A surface of exposed β-strands poses a mixed chemical problem: a binder must cover nonpolar side chains while compensating their polar neighbours for the water it displaces. This site, on an acyl-CoA dehydrogenase from Enterobacterales (possibly a single domain of it), set valines, alanines and a methionine among serines and charged residues.

Target sequence: MKKIVLTLLLASSFTMAHAGEYVKRNGALSLLTGNGTAEFSINASHGNASGVCNMEGIAESVGAGTGQRNRWAFSDSSSACVAVISELKDGSVNVMTRSCENYCGVSAAGSMDGRYKKK

The starting design was a helical minibinder of 68 residues: QKKASASEKERELNIRKARRFLTLIREEDGGDKDFTKDQESEFERVLSIFDLDPDVIEAVLAFFFDFQ

Modelled complex:
């Protein structure tokens, strides 16, 4: 019975967005991609009492390199943090960060980097 | 005046971030490979997210590519 509200979602502006959840040892990444950007959320640690990193933002699409389907770059306007997020041909995602320690607890810096595989 | 000094420090920070971004991309793409002209054009567009004037963006790209 219901119904009509579903006609409402018909297409107000049909945007092709792709969502994915990715994991690595002691890390999780979520992506929502489309229209030249990637909205991301990263939670990671070194797996001990070293604290955690938590970073969220919107990365802009850049040209994909060899072996990649997509690549995005993030710049944090409030800090020196820069990140590159790369989707590889096998569907996994590689993350590289530099100067993003302000998103991390003590000694958790660097734990966001690495290869995340689709859940 | 004094505001120019604080703005200049912020601009220098953003230049360092832009160079860091290009370094990360070079490392990922093989470390010692030259970027293509198509990549240079795309990087010019992306570097605008670093809040730099167009002539500063051009200088960052020229420095990074002309010393190869």
């Amino acid at each position: 019975m219901k119904k009509i509200v579903l006609t409402l979602l018909l297409a107000s502006s049909f945007t092709m967005a792709h969502a994915g959840e990715y994991v690595k040892r002691n890390g999780a990444l979520s992506l929502l991609t489309g229209n030249g950007t990637a909205e991301f959320s990263i939670n990671a640690s070194h797996g001990n009492a070293s604290g955690v990193c938590n970073m969220e933002g919107i990365a802009e699409s850049v040209g994909a390199g060899t072996g990649q389907r997509n690549r995005w770059a993030f710049s944090d306007s409030s800090s020196a943090c820069v990140a590159v997020i790369s989707e590889l041909k096998d569907g996994s995602v590689n993350v590289m960060t530099r100067s993003c320690e302000n998103y991390c607890g003590v000694s958790a810096a660097g734990s966001m980097d690495g290869r995340y595989k689709k859940k | 005046q004094k505001k120019a000094s604080a703005s200049e420090k912020e601009r220098e920070l953003n230049i360092r971030k832009a160079r860091r971004f290009l370094t990360l991309i070079r490392e990922e793409d093989g470390g010692d490979k030259d970027f293509t002209k198509d990549q240079e054009s795309e990087f010019e567009r992306v570097l605008s997210i670093f809040d730099l004037d167009p002539d500063v963006i051009e200088a960052v790209l020229a420095f990074f590519f002309d010393f190869q």

All structures and binding effects described here were predicted by computation, and none was measured. A script chose the replacements, making each variant from the best design so far, called the baseline.

## Variant 1: positions 27, 28 and 50

With threonine in place of Glu27, glutamine in place of Glu28 and glycine in place of Phe50, the binder ranked far lower than the starting design. No reliable complex emerged. The glutamates had formed salt bridges with target Arg98 and Arg71, respectively, and Phe50 had rested on target Ser75. Losing both charges probably hurt, and glycine may have loosened the second helix.

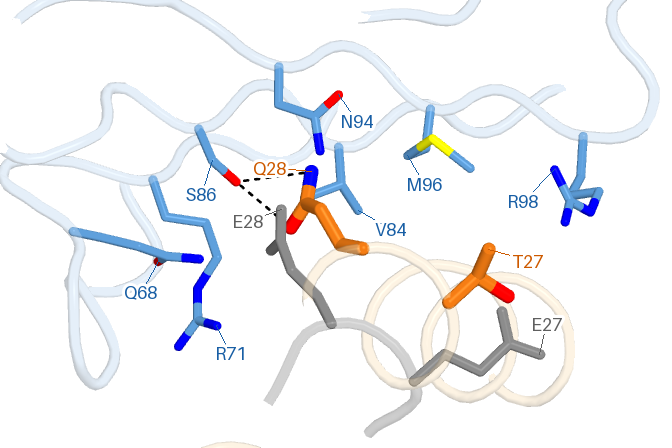
Glutamine in place of Glu28 and threonine in place of Glu27 (old side chains gray, new orange), with target residues including Arg71 and Arg98 (blue). Each close-up shows one of several predicted models, with close polar atoms joined by dashes; the text counts only contacts that most of the models share.

## Variant 2: positions 21, 27 and 46

Arginine in place of Phe21, aspartate in place of Glu27 and isoleucine in place of Val46 made a much poorer predicted binder. Its placement was uncertain. Phe21 had covered target Val62, Ala73 and Val84, with binder Val46 also meeting Val62. A charged group would plausibly suit that nonpolar patch badly, and the shorter aspartate might not reach target Arg98.

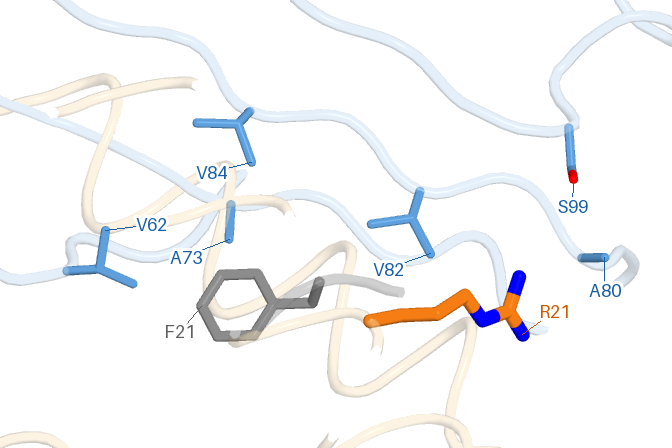
Arginine in place of Phe21, overlaid on the earlier design's pose, near target Val62, Ala73 and Val84.

## Variant 3: positions 24, 42 and 49

The predicted effect of phenylalanine in place of Leu24, aspartate in place of Glu42 and glutamine in place of Ile49 was negative. Leu24 had fitted against target Val84, Met96 and Arg98, Glu42 had hydrogen-bonded to the backbone of target Gly63, and Ile49 had touched target Glu60. A rigid ring may have crowded the leucine's niche, but there was no dependable geometry to confirm this.

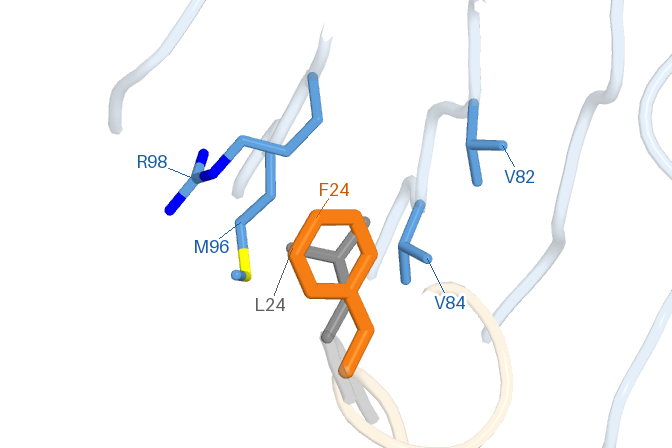
Phenylalanine in place of Leu24, beside target Val82, Val84, Met96 and Arg98.

## Variant 4: positions 13, 25 and 28

A variant with threonine in place of Leu13, leucine in place of Ile25 and histidine in place of Glu28 ranked far worse. Its binding mode was unresolved. Leu13 had covered target Ala80, and Ile25 had met target Arg71 and Val84. Glu28 had combined its salt bridge with hydrogen bonds to target Gln68 and Ser86, a network that a mostly neutral histidine seemed unlikely to reproduce.

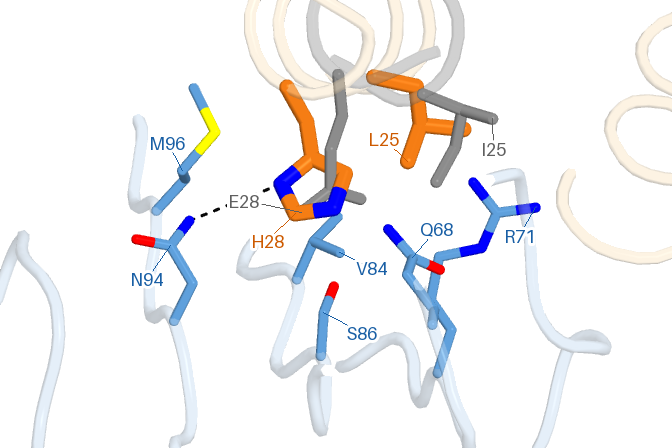
Histidine in place of Glu28 and leucine in place of Ile25, near target Gln68, Arg71, Val84 and Ser86.

## Variant 5: positions 20 and 24

Asparagine in place of Arg20 and isoleucine in place of Leu24 were together expected to enhance affinity, and this variant became the baseline. Arg20 had lain against target Arg98, bringing like charges together. Asparagine instead hydrogen-bonded to target Arg98, Ser99 and the Ala80 backbone, and touched Val82. Isoleucine kept the leucine's contacts and added target Thr97.

A neutral amide that both donates and accepts hydrogen bonds plausibly suited this polar edge, although neither replacement was tested alone. The gain came despite binder Lys17 losing hydrogen bonds to target Ser75 and Ser79.

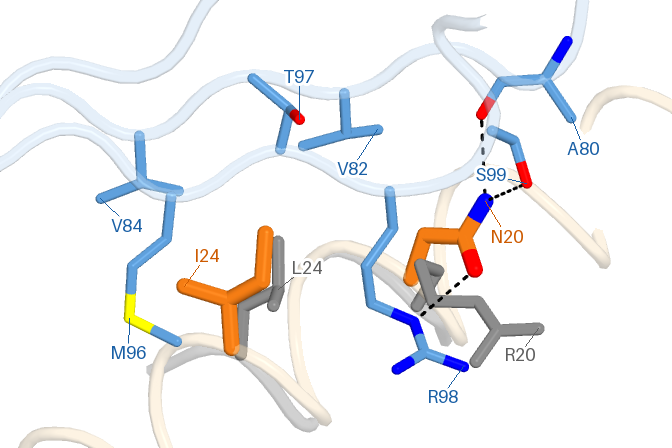
Isoleucine in place of Leu24 and asparagine in place of Arg20, with target Ala80, Val82, Thr97, Arg98 and Ser99.

## Variant 6: positions 20, 29 and 50

Serine in place of Asn20, glutamate in place of Asp29 and tyrosine in place of Phe50 left the ranking essentially unchanged, and the baseline stood. Serine lost the asparagine's hydrogen bonds, position 29 traded a salt bridge with target Arg71 for a hydrogen bond to target Thr66, and tyrosine stayed on target Ser75. Binder Lys17 regained its bond to that serine, perhaps compensating.

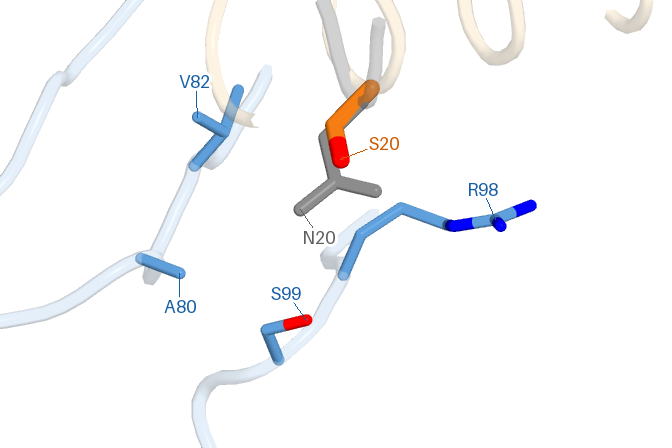
Serine in place of Asn20, near target Ala80, Val82, Arg98 and Ser99.

## Variant 7: positions 17, 25 and 28

Glutamate in place of Lys17, phenylalanine in place of Ile25 and alanine in place of Glu28 had a strongly negative predicted effect. Position 17 switched its hydrogen bond from the target's Asp76 backbone to Ser75, while phenylalanine kept the isoleucine's partners. Alanine abandoned the whole polar network of Glu28, and binder Asp29 also parted from target Arg71. Leaving that arginine unpaired was a likely cost, as was placing an acid near target Asp76.

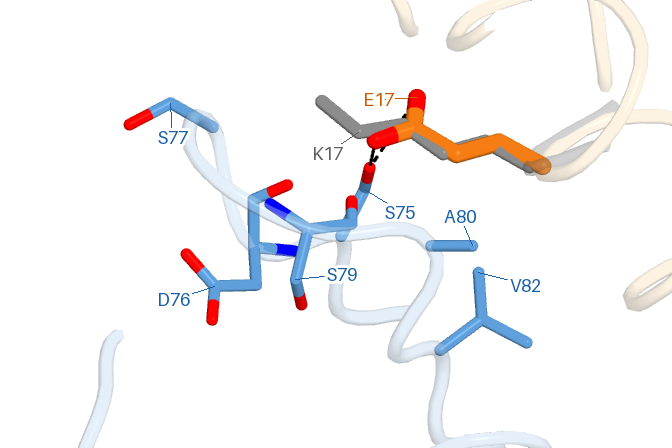
Glutamate in place of Lys17, near target Ser75, Asp76, Ala80 and Val82.

## Variant 8: positions 17, 27 and 29

The binder ranked much lower with asparagine in place of Lys17 and proline in place of both Glu27 and Asp29. It could not be positioned with confidence. The original residues had met the target at the Asp76 backbone, Met96 and Arg71, respectively. Proline lacks a backbone amide hydrogen, so two of them probably distorted the helix around binder Glu28.

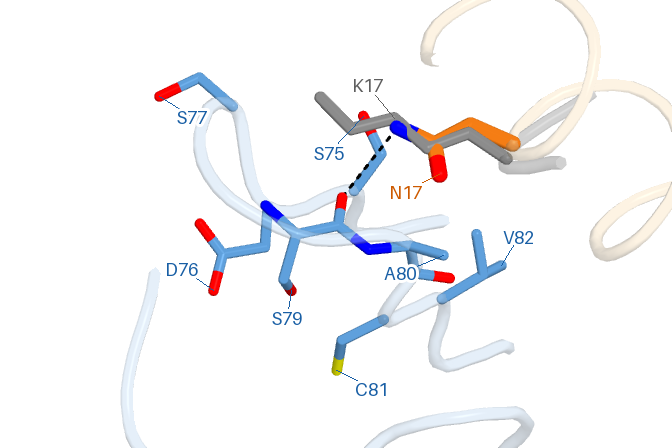
Asparagine in place of Lys17, beside target Ser75, Asp76 and Ala80.

## Variant 9: positions 23, 25 and 45

With leucine in place of both Thr23 and Ile25, and aspartate in place of Arg45, the predicted effect was neutral, and nothing was carried forward. Leu23 lay on target Arg98 as threonine had, Leu25 kept target Arg71 but left Val84, and Asp45 gave up a hydrogen bond to the target's Ser61 backbone. New packing by binder Arg16 and Lys17 may have offset these losses.

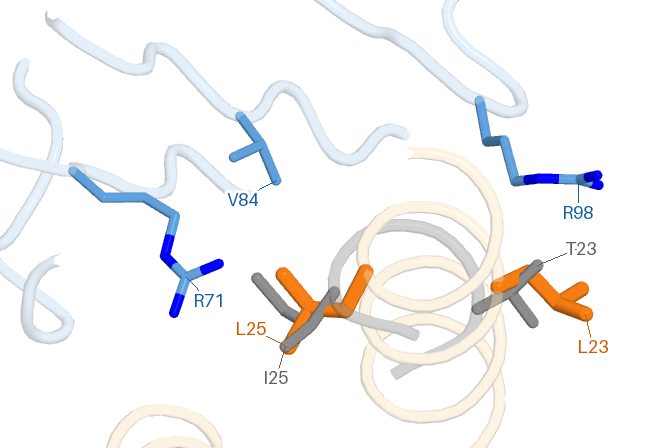
Leucine in place of both Ile25 and Thr23, with target Arg71, Val84 and Arg98.

## Variant 10: positions 23, 45 and 48

Leucine in place of Thr23, aspartate in place of Arg45 and arginine in place of Ser48 gave a variant that ranked higher and became the baseline. Leu23 again met target Arg98, but neither Asp45 nor Arg48 held a persistent contact, and binder Asn20 and Asp29 lost polar links to target Arg98 and Arg71, respectively. The contacts did not explain the gain. Asp45 and Arg48, a turn apart, might have stabilized their own helix.

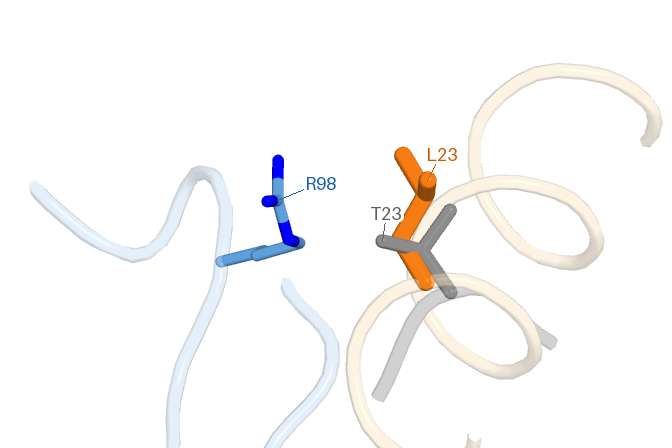
Leucine in place of Thr23, beside target Arg98.

## Variant 11: positions 20, 24 and 27

Tyrosine in place of Asn20, phenylalanine in place of Ile24 and tryptophan in place of Glu27 were expected to reduce affinity sharply. No trustworthy arrangement was found. The original side chains had lined the target's stretch from Met96 to Ser99, with Ile24 also reaching target Val82 and Val84. Three aromatic groups were probably too bulky for so close an approach.

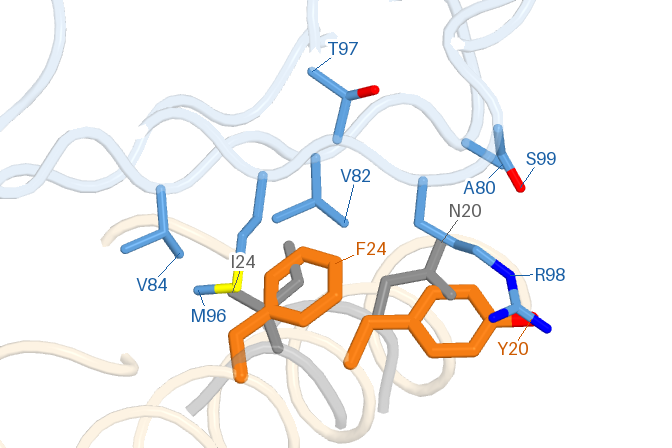
Phenylalanine in place of Ile24 and tyrosine in place of Asn20, near target Val82, Met96, Arg98 and Ser99.

## Variant 12: positions 23 and 24

A far poorer predicted binder resulted from proline in place of Leu23 and glutamate in place of Ile24. The complex was ill defined. Proline may have bent the helix where leucine had met target Arg98, while glutamate would have brought a charge onto the target valines and methionine that isoleucine had covered.

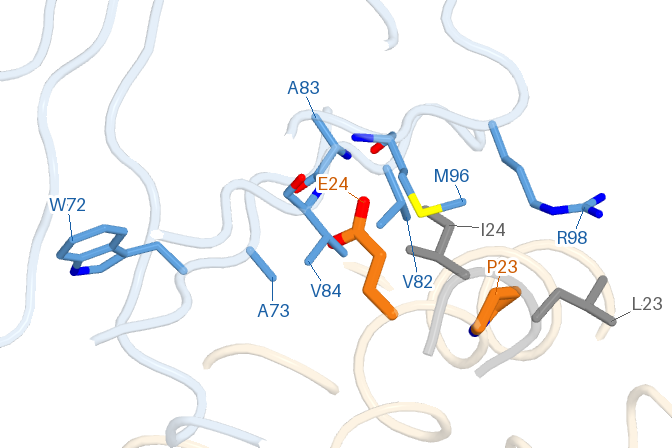
Glutamate in place of Ile24 and proline in place of Leu23, overlaid on the earlier design's pose, with target Val82, Val84, Met96 and Arg98.

## Variant 13: positions 23, 25 and 49

With glutamate in place of Leu23 and leucine in place of both Ile25 and Ile49, the design ranked worse. Glu23 rested on target Arg98 without forming a salt bridge, so it may have shed water for little return. Leu25 lost target Val84, and Leu49 settled against target Glu60, which isoleucine had only grazed.

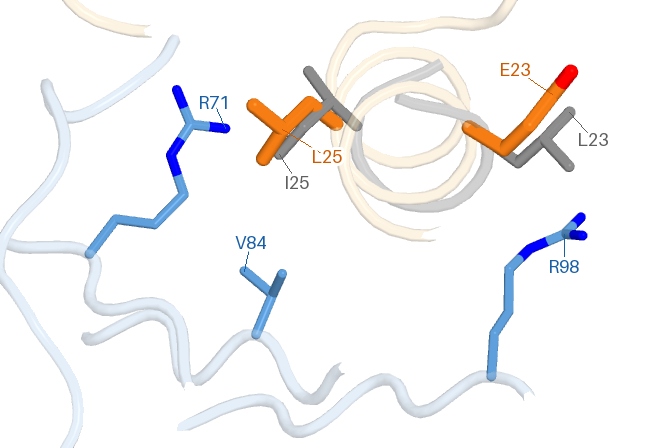
Leucine in place of Ile25 and glutamate in place of Leu23, near target Arg71, Val84 and Arg98.

## Variant 14: positions 13, 27 and 50

The predicted effect was strongly negative for glutamine in place of Leu13, proline in place of Glu27 and leucine in place of Phe50. Glutamine hydrogen-bonded to the target's Ser79 backbone but uncovered Ser78 and Ala80. Proline left target Met96, and leucine scarcely reached target Ser75. Binder Phe21, Ile24 and Ile25 also lost some packing, suggesting a poorly seated first helix.

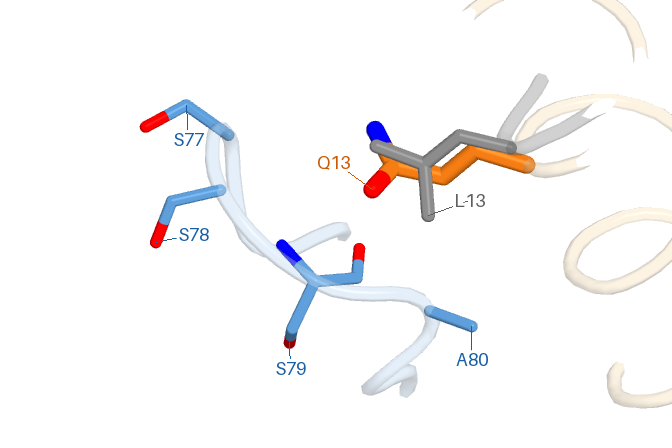
Glutamine in place of Leu13, beside target Ser78, Ser79 and Ala80.

## Variant 15: positions 20, 23 and 28

Glutamate in place of Asn20, glutamine in place of Leu23 and tyrosine in place of Glu28 produced a variant that ranked lower. Glu20 touched target Arg98 but lacked the asparagine's hydrogen bonds, and Gln23 made no lasting contact. Tyrosine kept target Met96 while losing Gln68, Arg71 and Ser86. New hydrogen bonds from binder Arg16 and Lys17 apparently did not make up the difference.

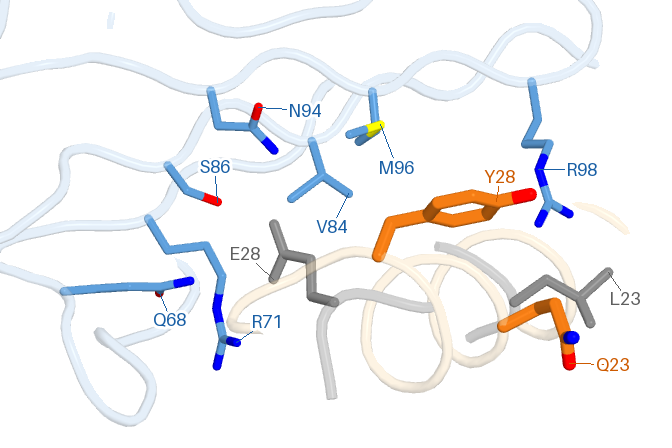
Tyrosine in place of Glu28 and glutamine in place of Leu23, with target Gln68, Arg71, Ser86, Met96 and Arg98.

## Variant 16: positions 25, 38 and 55

Leucine in place of Ile25, arginine in place of Asp38 and glutamate in place of Asp55 made a better predicted binder, which became the baseline. Leu25 again kept target Arg71 and lost Val84, while positions 38 and 55 had no consistent target partner before or after. The contacts left the improvement unexplained, and Leu25 had also appeared in neutral and poorer variants.

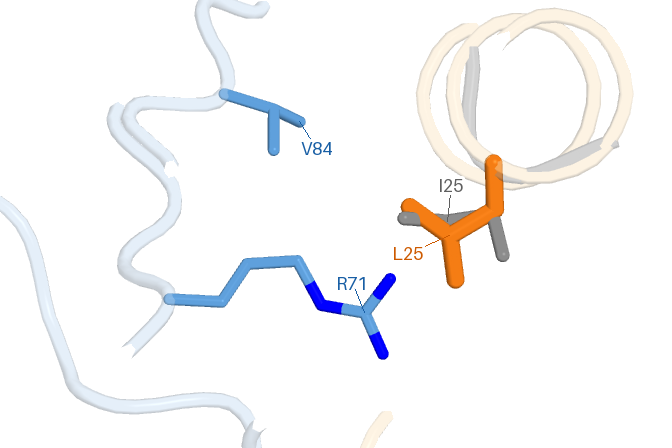
Leucine in place of Ile25, beside target Arg71 and Val84.

## Variant 17: positions 42, 56 and 68

With tyrosine in place of Glu42, aspartate in place of Val56 and leucine in place of the binder's Gln68, the variant ranked better and was adopted. Tyr42 only brushed target Arg71, and the other two had no steady partner on the target. Elsewhere, binder Asp29 recovered its salt bridge with Arg71, and binder Asp32 and Arg38 hydrogen-bonded to target Thr66. The benefit may therefore have been indirect.

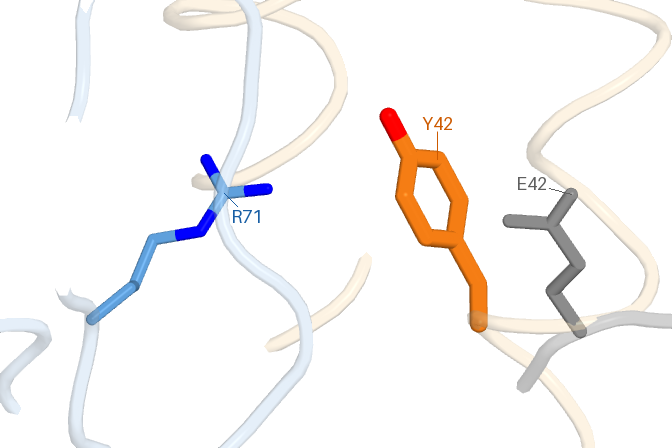
Tyrosine in place of Glu42 near target Arg71, with the old binder overlaid on the new pose.

## The resulting design and the site's preferences

Variant 17 was the best design overall and ranked far higher than the start, combining the replacements of variants 5, 10, 16 and 17.

Its sequence: QKKASASEKERELNIRKARNFLLILREEDGGDKDFTKRQESYFEDVLRIFDLDPEDIEAVLAFFFDFL

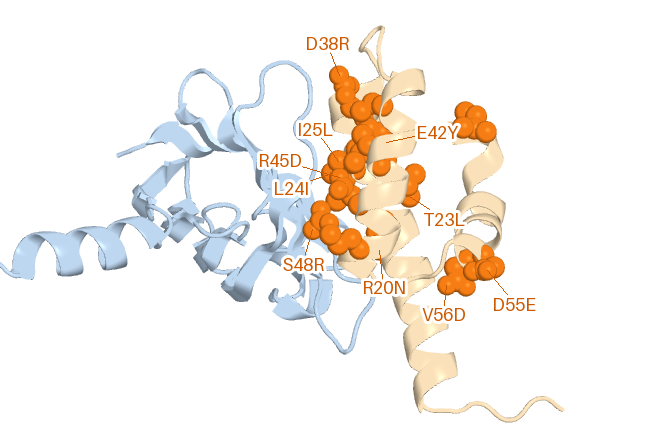
The whole final complex, with the target pale blue, the binder pale orange and side chains that differ from the start as orange spheres.

In this confidently modelled complex, the binder's first helix carried most of the interface. The predictions favored nonpolar side chains over the target's strands: Phe21 on target Val62, Ala73 and Val84, and Ile24 among target Val82, Val84 and Met96. Around them, Leu13 covered the target's serine-rich loop, and Leu23 and Leu25 lay against target Arg98 and Arg71, respectively.

At the rim, the predictions favored matched polar groups: Lys17 at the backbone of target Asp76, a small neutral residue such as Asn20 beside target Arg98 and Ser99, and Glu28 linking target Gln68, Arg71 and Ser86, supported by binder Asp29. Every variant that replaced Glu28 ranked lower. The second helix accepted more change, and in the final model its Arg38, Asp45 and Arg48 hydrogen-bonded to target Thr66 and the Gly63 and Ser61 backbones, respectively.

Because replacements always came in groups, individual preferences remained inferences. Within that limit, the predictions favored avoiding charge at binder positions 21 and 24, aromatic bulk at 24, loss of the carboxylate at 28, and proline in the first helix.